Scientist: The target is the bacterial Lcl C-terminal domain-containing protein, with this sequence: MWAKTDTMNDMGKWVNYMESLDYIRELNDKKFANHDNWRLPSKDELSTFYDESFANTDKFGKRVHIAGCFPSGCGLSMVAQLISGRPRTWVLSLRDGQFSQPDGLWTIAESARAVRTINK

The starting minibinder is: SNFNRERETPYAIIEYMEMNGRVIVSVTLKDGTRYWVIYDKKERVAFLATEEANGKKSVEQVELPVEPNDTDDQILEKIEQFFIDRGILKQ

Structure prediction before any mutation:
């Protein structure tokens, strides 16, 4: 289950991985959408969120390829959970579907969207 | 929890979360300096991330004495002791 909104929708600012931790913690503390099991997505989960056929618009009115049922005004990217055993993460571009691996945890212009595992 | 995981002292704000198989503890000091220890339970590797008040940022791999059968509470206690040993938290 994907969160309806991302960090750009909710906070209006770019985040790095460390700031995305604060965001996820806050979602769980307040039981966003009546749930407390929000987390960052895996790389594979990010691949399912993007599709070239999806049409939506980011904060600047530019095209991003996420489903149109999500609110417009999202960020341009999504950070994943950390790569196993490393202080690095994948980032998905929502404009072109390309993954990148920015240096360290201190990227300066990303977004995050929470996901949760549905328990039956 | 039996442990006071999230608290504010005169010196620091201490926050805890578990996410994606990781135990994460952060300390925010009064001057705005922040520390995170991120412990990966699967790989048994720990990282210390630091953002100093002046904007300097770092990450380093650190050692935590986590045992294979440690609970999340026991891992948390070891992370807090790590912060004490580094002089980041007071006893």
């Amino acid at each position: 289950m994907w969160a309806k909104t991302d960090t750009m929708n909710d906070m209006g600012k770019w985040v790095n991985y460390m700031e995305s931790l604060d965001y996820i913690r806050e979602l769980n503390d307040k039981k966003f959408a009546n749930h407390d099991n929000w987390r960052l997505p895996s790389k594979d989960e990010l691949s399912t969120f993007y599709d070239e056929s999806f049409a939506n618009t980011d904060k600047f009115g530019k095209r991003v390829h996420i489903a149109g049922c999500f609110p417009s005004g999202c960020g341009l990217s999504m950070v994943a959970q950390l790569i196993s055993g490393r202080p690095r993460t994948w980032v998905l571009s929502l404009r072109d579907g390309q993954f990148s691996q920015p240096d360290g945890l201190w990227t300066i212009a990303e977004s995050a969207r929470a996901v949760r595992t549905i328990n039956k | 929890s039996n442990f006071n995981r999230e608290r504010e002292t005169p010196y620091a704000i201490i926050e805890y979360m578990e996410m994606n198989g990781r135990v994460i503890v952060s300390v925010t000091l009064k001057d705005g300096t922040r520390y995170w220890v991120i412990y990966d339970k699967k790989e048994r590797v720990a990282f210390l991330a630091t953002e100093e008040a002046n904007g300097k940022k770092s990450v380093e791999q650190v050692e935590l004495p986590v045992e294979p059968n440690d609970t999340d509470d026991q891992i948390l206690e070891k992370i807090e002791q790590f912060f004490i040993d580094r002089g980041i938290l007071k006893q």

Colleague: All structures and binding effects here are computed estimates, which only experiments could confirm.

Scientist: What happens with Met17→Glu in the binder's second strand, together with Trp36→Met in its fourth?

Colleague: That mutant is far less likely to bind, by the model, which cannot place it reliably on the target. In the starting design, Met17 lies against the target's Ile24 and Arg25, and Trp36 against its Met18 and Trp106. Adding a charge at one site and removing a broad ring at the other probably spoils hydrophobic packing, but their shares can't be separated. The start remains the reference, the best design so far.

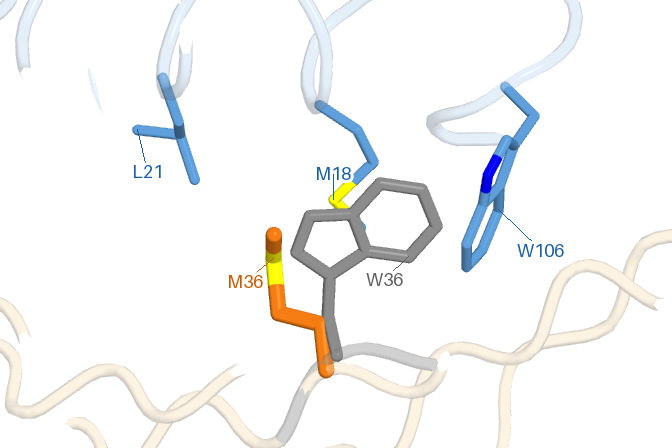
Trp36→Met is shown by target Met18, Leu21 and Trp106, with the old side chain gray, the new one orange and the target's residues blue. These views use one predicted model apiece and draw its polar contacts as dashes; the description keeps to bonds found in a majority of the models.

Scientist: What about Asp40→Asn, in the binder's fourth strand?

Colleague: It comes out behind in the prediction. Asp40 hydrogen-bonds to the backbone of Gly85 in a target loop, whereas Asn only grazes Ser84. Binder Ala49 and Val59 gain contacts around target Trp106 and Pro87, but these apparently don't compensate. A carboxylate may be the better partner for that backbone, and Asp stays.

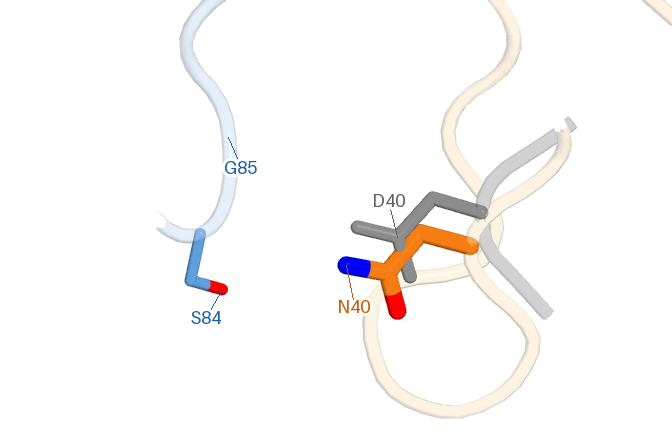
Asp40→Asn is shown with target Ser84 and Gly85.

Scientist: And Arg22→His, in the binder's third strand?

Colleague: By the model, this one is more likely to bind, and it becomes the reference. Arg22 rests against target Leu82 and hydrogen-bonds to its backbone. His keeps the packing without the bond, while binder Ala49 shifts from target Met18 to Trp106. The contacts don't readily explain the gain, though a compact ring may settle against leucine more easily than a long, charged chain.

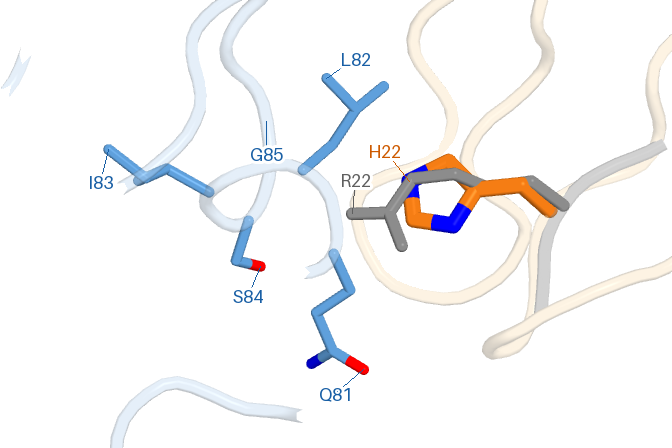
Arg22→His appears beside the target stretch from Gln81 to Gly85.

Scientist: With His22 carried forward, how does Asn4→Trp fare in the binder's first strand?

Colleague: The prediction puts it behind the reference. Asn4 touches Arg25 on a target helix. Trp retains that contact, reaches Asp29 and hydrogen-bonds to it, but binder Asn20 loses its packing with target Arg39. The bulky ring may gain locally while disturbing the fit elsewhere, so the swap is dropped.

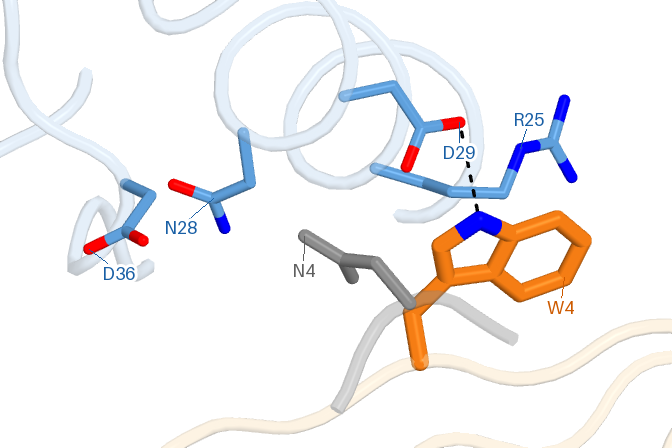
Asn4→Trp is drawn with target Arg25, Asn28, Asp29 and Asp36.

Scientist: Suppose the binder gets Arg5→Lys in its first strand and Met19→Val in its second?

Colleague: The pair is less likely to bind, by the model, and isn't kept. Lys5 preserves the backbone hydrogen bond to target Arg25, and binder Glu6 gains a salt bridge to that arginine. However, Met19 reaches across the target's Leu21, Ile24, Arg39 and Leu40, and the shorter Val meets only Arg39. That lost packing is the likelier cause, although this mutant alone can't establish it.

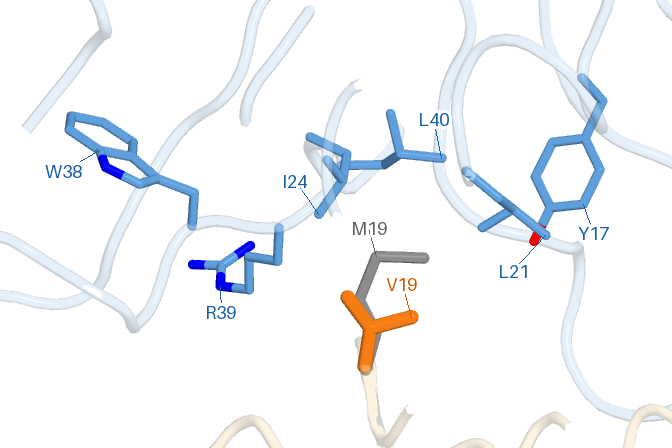
Met19→Val is shown among target residues including Leu21, Ile24, Arg39 and Leu40.

Scientist: What does Met19→Ser do by itself?

Colleague: It falls far behind in the prediction. Small, polar Ser just brushes target Arg39 and leaves the rest of methionine's patch. Binder Met17 also trades target Arg25 for Leu21. Together with the valine result, this suggests position 19 needs a long hydrophobic side chain to span the target's helix and neighboring loop.

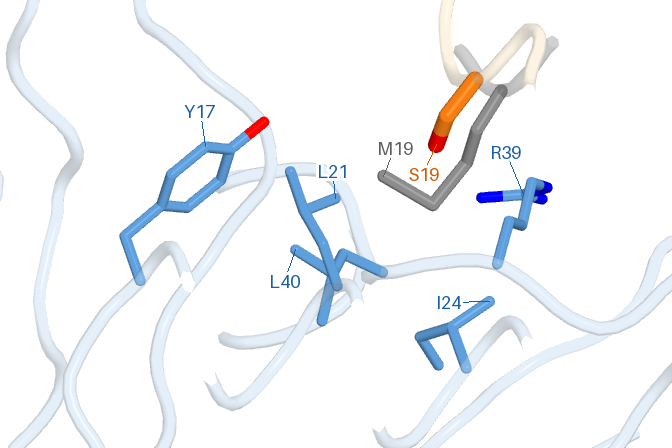
Met19→Ser is shown facing target Leu21, Ile24, Arg39 and Leu40.

Scientist: Nearby on that binder strand, what about Met17→Arg?

Colleague: The model makes it much less likely to bind. In the reference, Met17 lies along target Arg25. Arg forms a salt bridge with target Asp22, but also brings its positive charge close to Arg25, and binder Tyr16 loses its backbone hydrogen bond there. Repulsion and lost packing plausibly outweigh the bridge. The earlier Glu mutant also fits a preference for an uncharged residue, though it carried another swap.

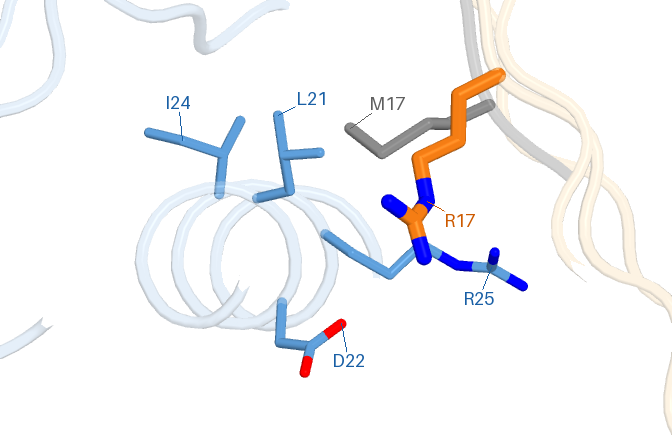
Met17→Arg is drawn with target Leu21, Asp22, Ile24 and Arg25.

Scientist: How about the binder's own Ile24→Lys, in its third strand?

Colleague: That comes out far behind in the prediction. Both Ile and Lys touch target Leu21, so the contacts alone don't account for it. Presumably lysine pays a price for bringing its charge into a greasy spot, where it has to shed water without gaining a partner. Ile stays.

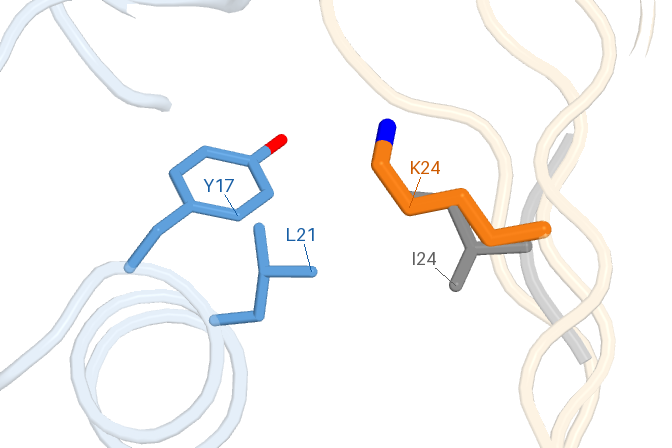
Binder Ile24→Lys appears beside target Tyr17 and Leu21.

Scientist: Back at the binder's position 4, what does Asn4→Asp give?

Colleague: It is about as likely to bind as the reference, by the model. Asn's contact with target Arg25 disappears, and Asp finds no lasting partner despite the positive charge nearby. The original contact seems to contribute little, and the reference is unchanged.

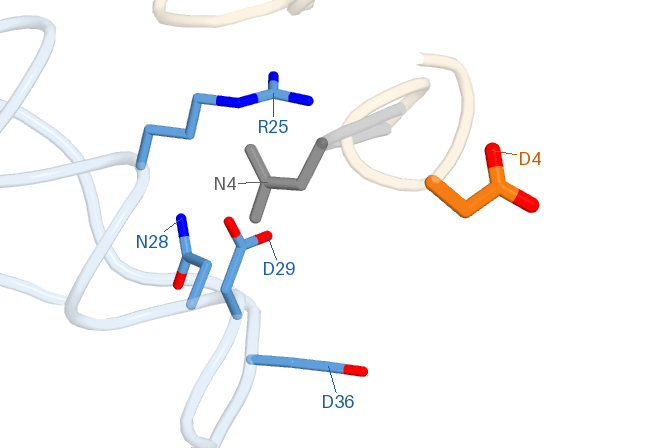
Asn4→Asp is shown near target Arg25, Asn28, Asp29 and Asp36.

Scientist: And the binder's Arg5→Lys on its own?

Colleague: The prediction is essentially level, so Arg stays. The backbone hydrogen bond to target Arg25 gives way to a glancing contact, while binder Ile38 picks up target Met18. Since this swap is tolerated alone, Met19→Val looks more clearly responsible for the setback when they are paired.

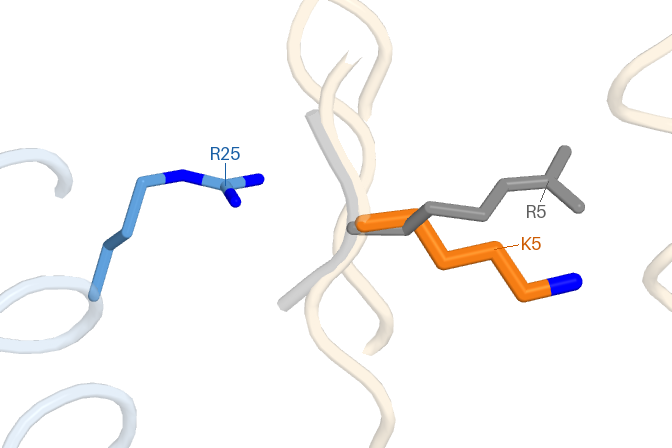
Arg5→Lys is drawn next to target Arg25.

Scientist: What if the binder combines Ile24→Leu with Asp40→Ala?

Colleague: By the model, binding is far less likely, and no dependable arrangement of the complex emerges. Ala lacks the carboxylate that bonds to the target's Gly85 backbone. Leu remains hydrophobic but branches differently from Ile, which could alter the fit against target Leu21. The Asn result makes losing Asp40 a suspect, but neither swap is isolated here, and both are dropped.

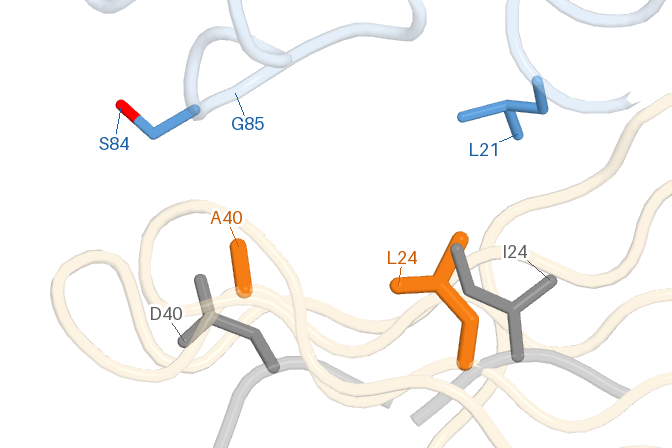
Ile24→Leu and Asp40→Ala are shown with target Leu21, Ser84 and Gly85.

Scientist: How does Glu15→Asp do, in the binder's second strand?

Colleague: It comes out roughly even in the prediction. Like Glu, Asp lies against target Arg25 and forms a salt bridge with it, and the shorter chain avoids Glu's close approach to the negative target Asp22. Binder Ile38 gains target Met18, but Asn4 and Tyr16 lose their contacts with Arg25. These changes may cancel, and the reference keeps Glu.

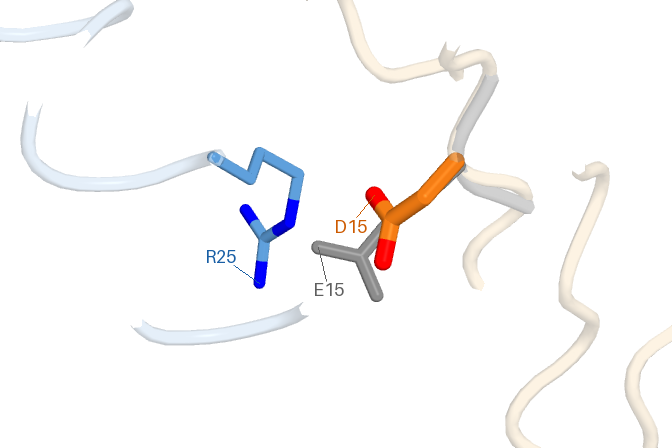
Glu15→Asp is shown alongside target Arg25.

Scientist: What about the binder's Trp36→Ile?

Colleague: This mutant is less likely to bind, by the model. Trp and Ile both touch target Met18, so no partner is lost outright. The broad ring probably covers more of that hydrophobic surface, which would also fit the earlier mutant containing Met36. Trp is retained.

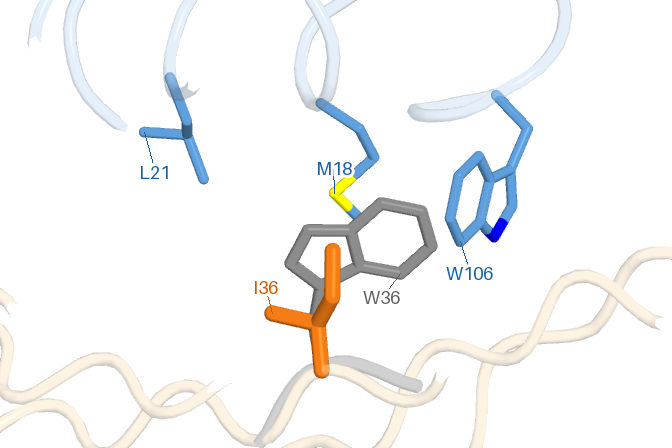
Trp36→Ile is drawn with target Met18, Leu21 and Trp106.

Scientist: Take Tyr16→Asp in the binder's second strand, with Asn20→Lys in the loop just after it. What then?

Colleague: They land far behind in the prediction and are discarded. Asn20 nestles against target Arg39 and Gln81, hydrogen-bonding to Gln81 and the Leu40 backbone. Lys keeps only the packing with Gln81. Asp16 preserves the backbone bond to target Arg25, but binder Asn4 and Met17 lose touch with that residue. New contacts, from binder Met17 to target Leu21 and Asp40 to target Ser84, seem insufficient. Losing the asparagine's bonds could explain the result, but Asp also suits strands poorly, so either swap may contribute.

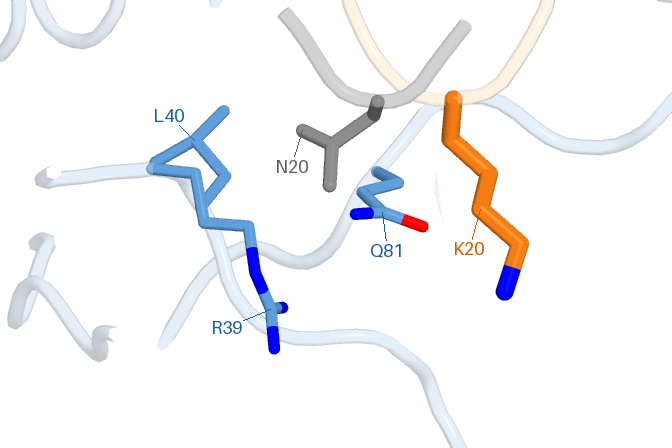
Asn20→Lys is shown with target Arg39, Leu40 and Gln81.

Scientist: And Asn4→Gln together with Ala49→Val, in the binder's fifth strand?

Colleague: This pair comes out ahead in the prediction, and both swaps join the reference. Where Asn only touches target Arg25, the longer Gln also hydrogen-bonds to its backbone and to Asn28 and Asp29. It may supply the reach that Asp lacks without the bulk of Trp. Val49 meets target Met18, whereas Ala touches Trp106, and it offers more hydrophobic surface. Either swap or both could be responsible.

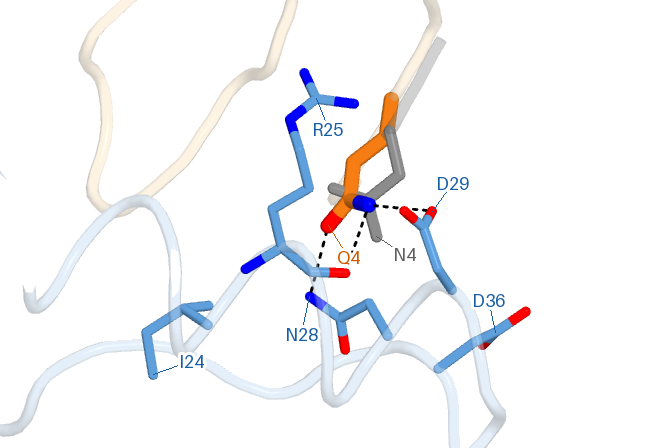
Asn4→Gln appears with target residues including Arg25, Asn28 and Asp29.

Scientist: On that reference, what does the binder's Tyr16→Val do?

Colleague: The model finds it more likely to bind, so Val is kept. Position 16 makes the same backbone hydrogen bond to target Arg25 with either residue, leaving the gain unexplained by contacts. Valine favors strands and might steady this one, unlike the Asp in the earlier pair.

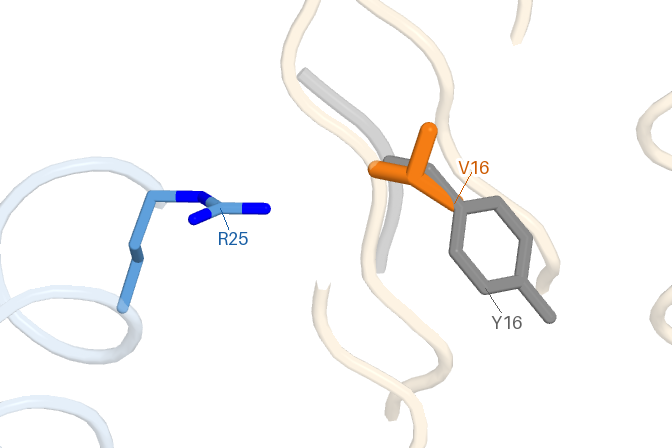
Tyr16→Val is shown near target Arg25.

Scientist: Which design is best overall?

Colleague: The one carrying Asn4→Gln, Tyr16→Val, Arg22→His and Ala49→Val. It comes out far ahead of the start in the prediction, with a confidently modelled interface. Its sequence is: SNFQRERETPYAIIEVMEMNGHVIVSVTLKDGTRYWVIYDKKERVAFLVTEEANGKKSVEQVELPVEPNDTDDQILEKIEQFFIDRGILKQ

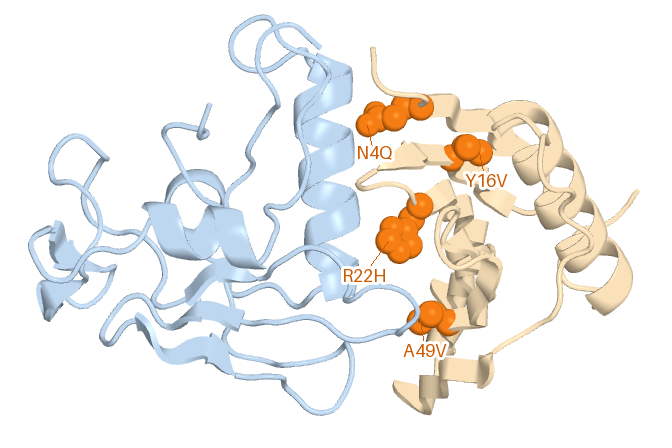
The final complex has the target in pale blue, the binder in pale orange and the side chains that differ from the start as orange spheres.

Scientist: So what does this target want from a binder?

Colleague: The predictions favor a hydrophobic sheet face laid against the target's helix and adjoining loops. On the binder, that means a long Met19 reaching target Ile24, Arg39 and Leu40, an uncharged Met17 by Arg25, a nonpolar Ile24 against Leu21 and a broad Trp36 over Met18. The best design also has Val49 between target Met18 and Trp106, and a compact His22 against Leu82.

Around that face, they favor well-placed polar groups. Binder Asp40 bonds to the target's Gly85 backbone, and Asn20 to Leu40 and Gln81. Gln4 reaches Arg25, Asn28 and Asp29, though the evidence for Asn20, Gln4 and Val49 comes from paired swaps. Either acid serves at position 15 opposite Arg25, Arg or Lys serves at 5, and Val is preferred to Tyr at 16.

The predictions argue against shrinking binder positions 19 or 36, putting positive charge at 17 or 24, removing the carboxylate at 40 or placing a bulky ring at 4. In these models, a new salt bridge or hydrogen bond is a poor bargain when it comes with lost packing.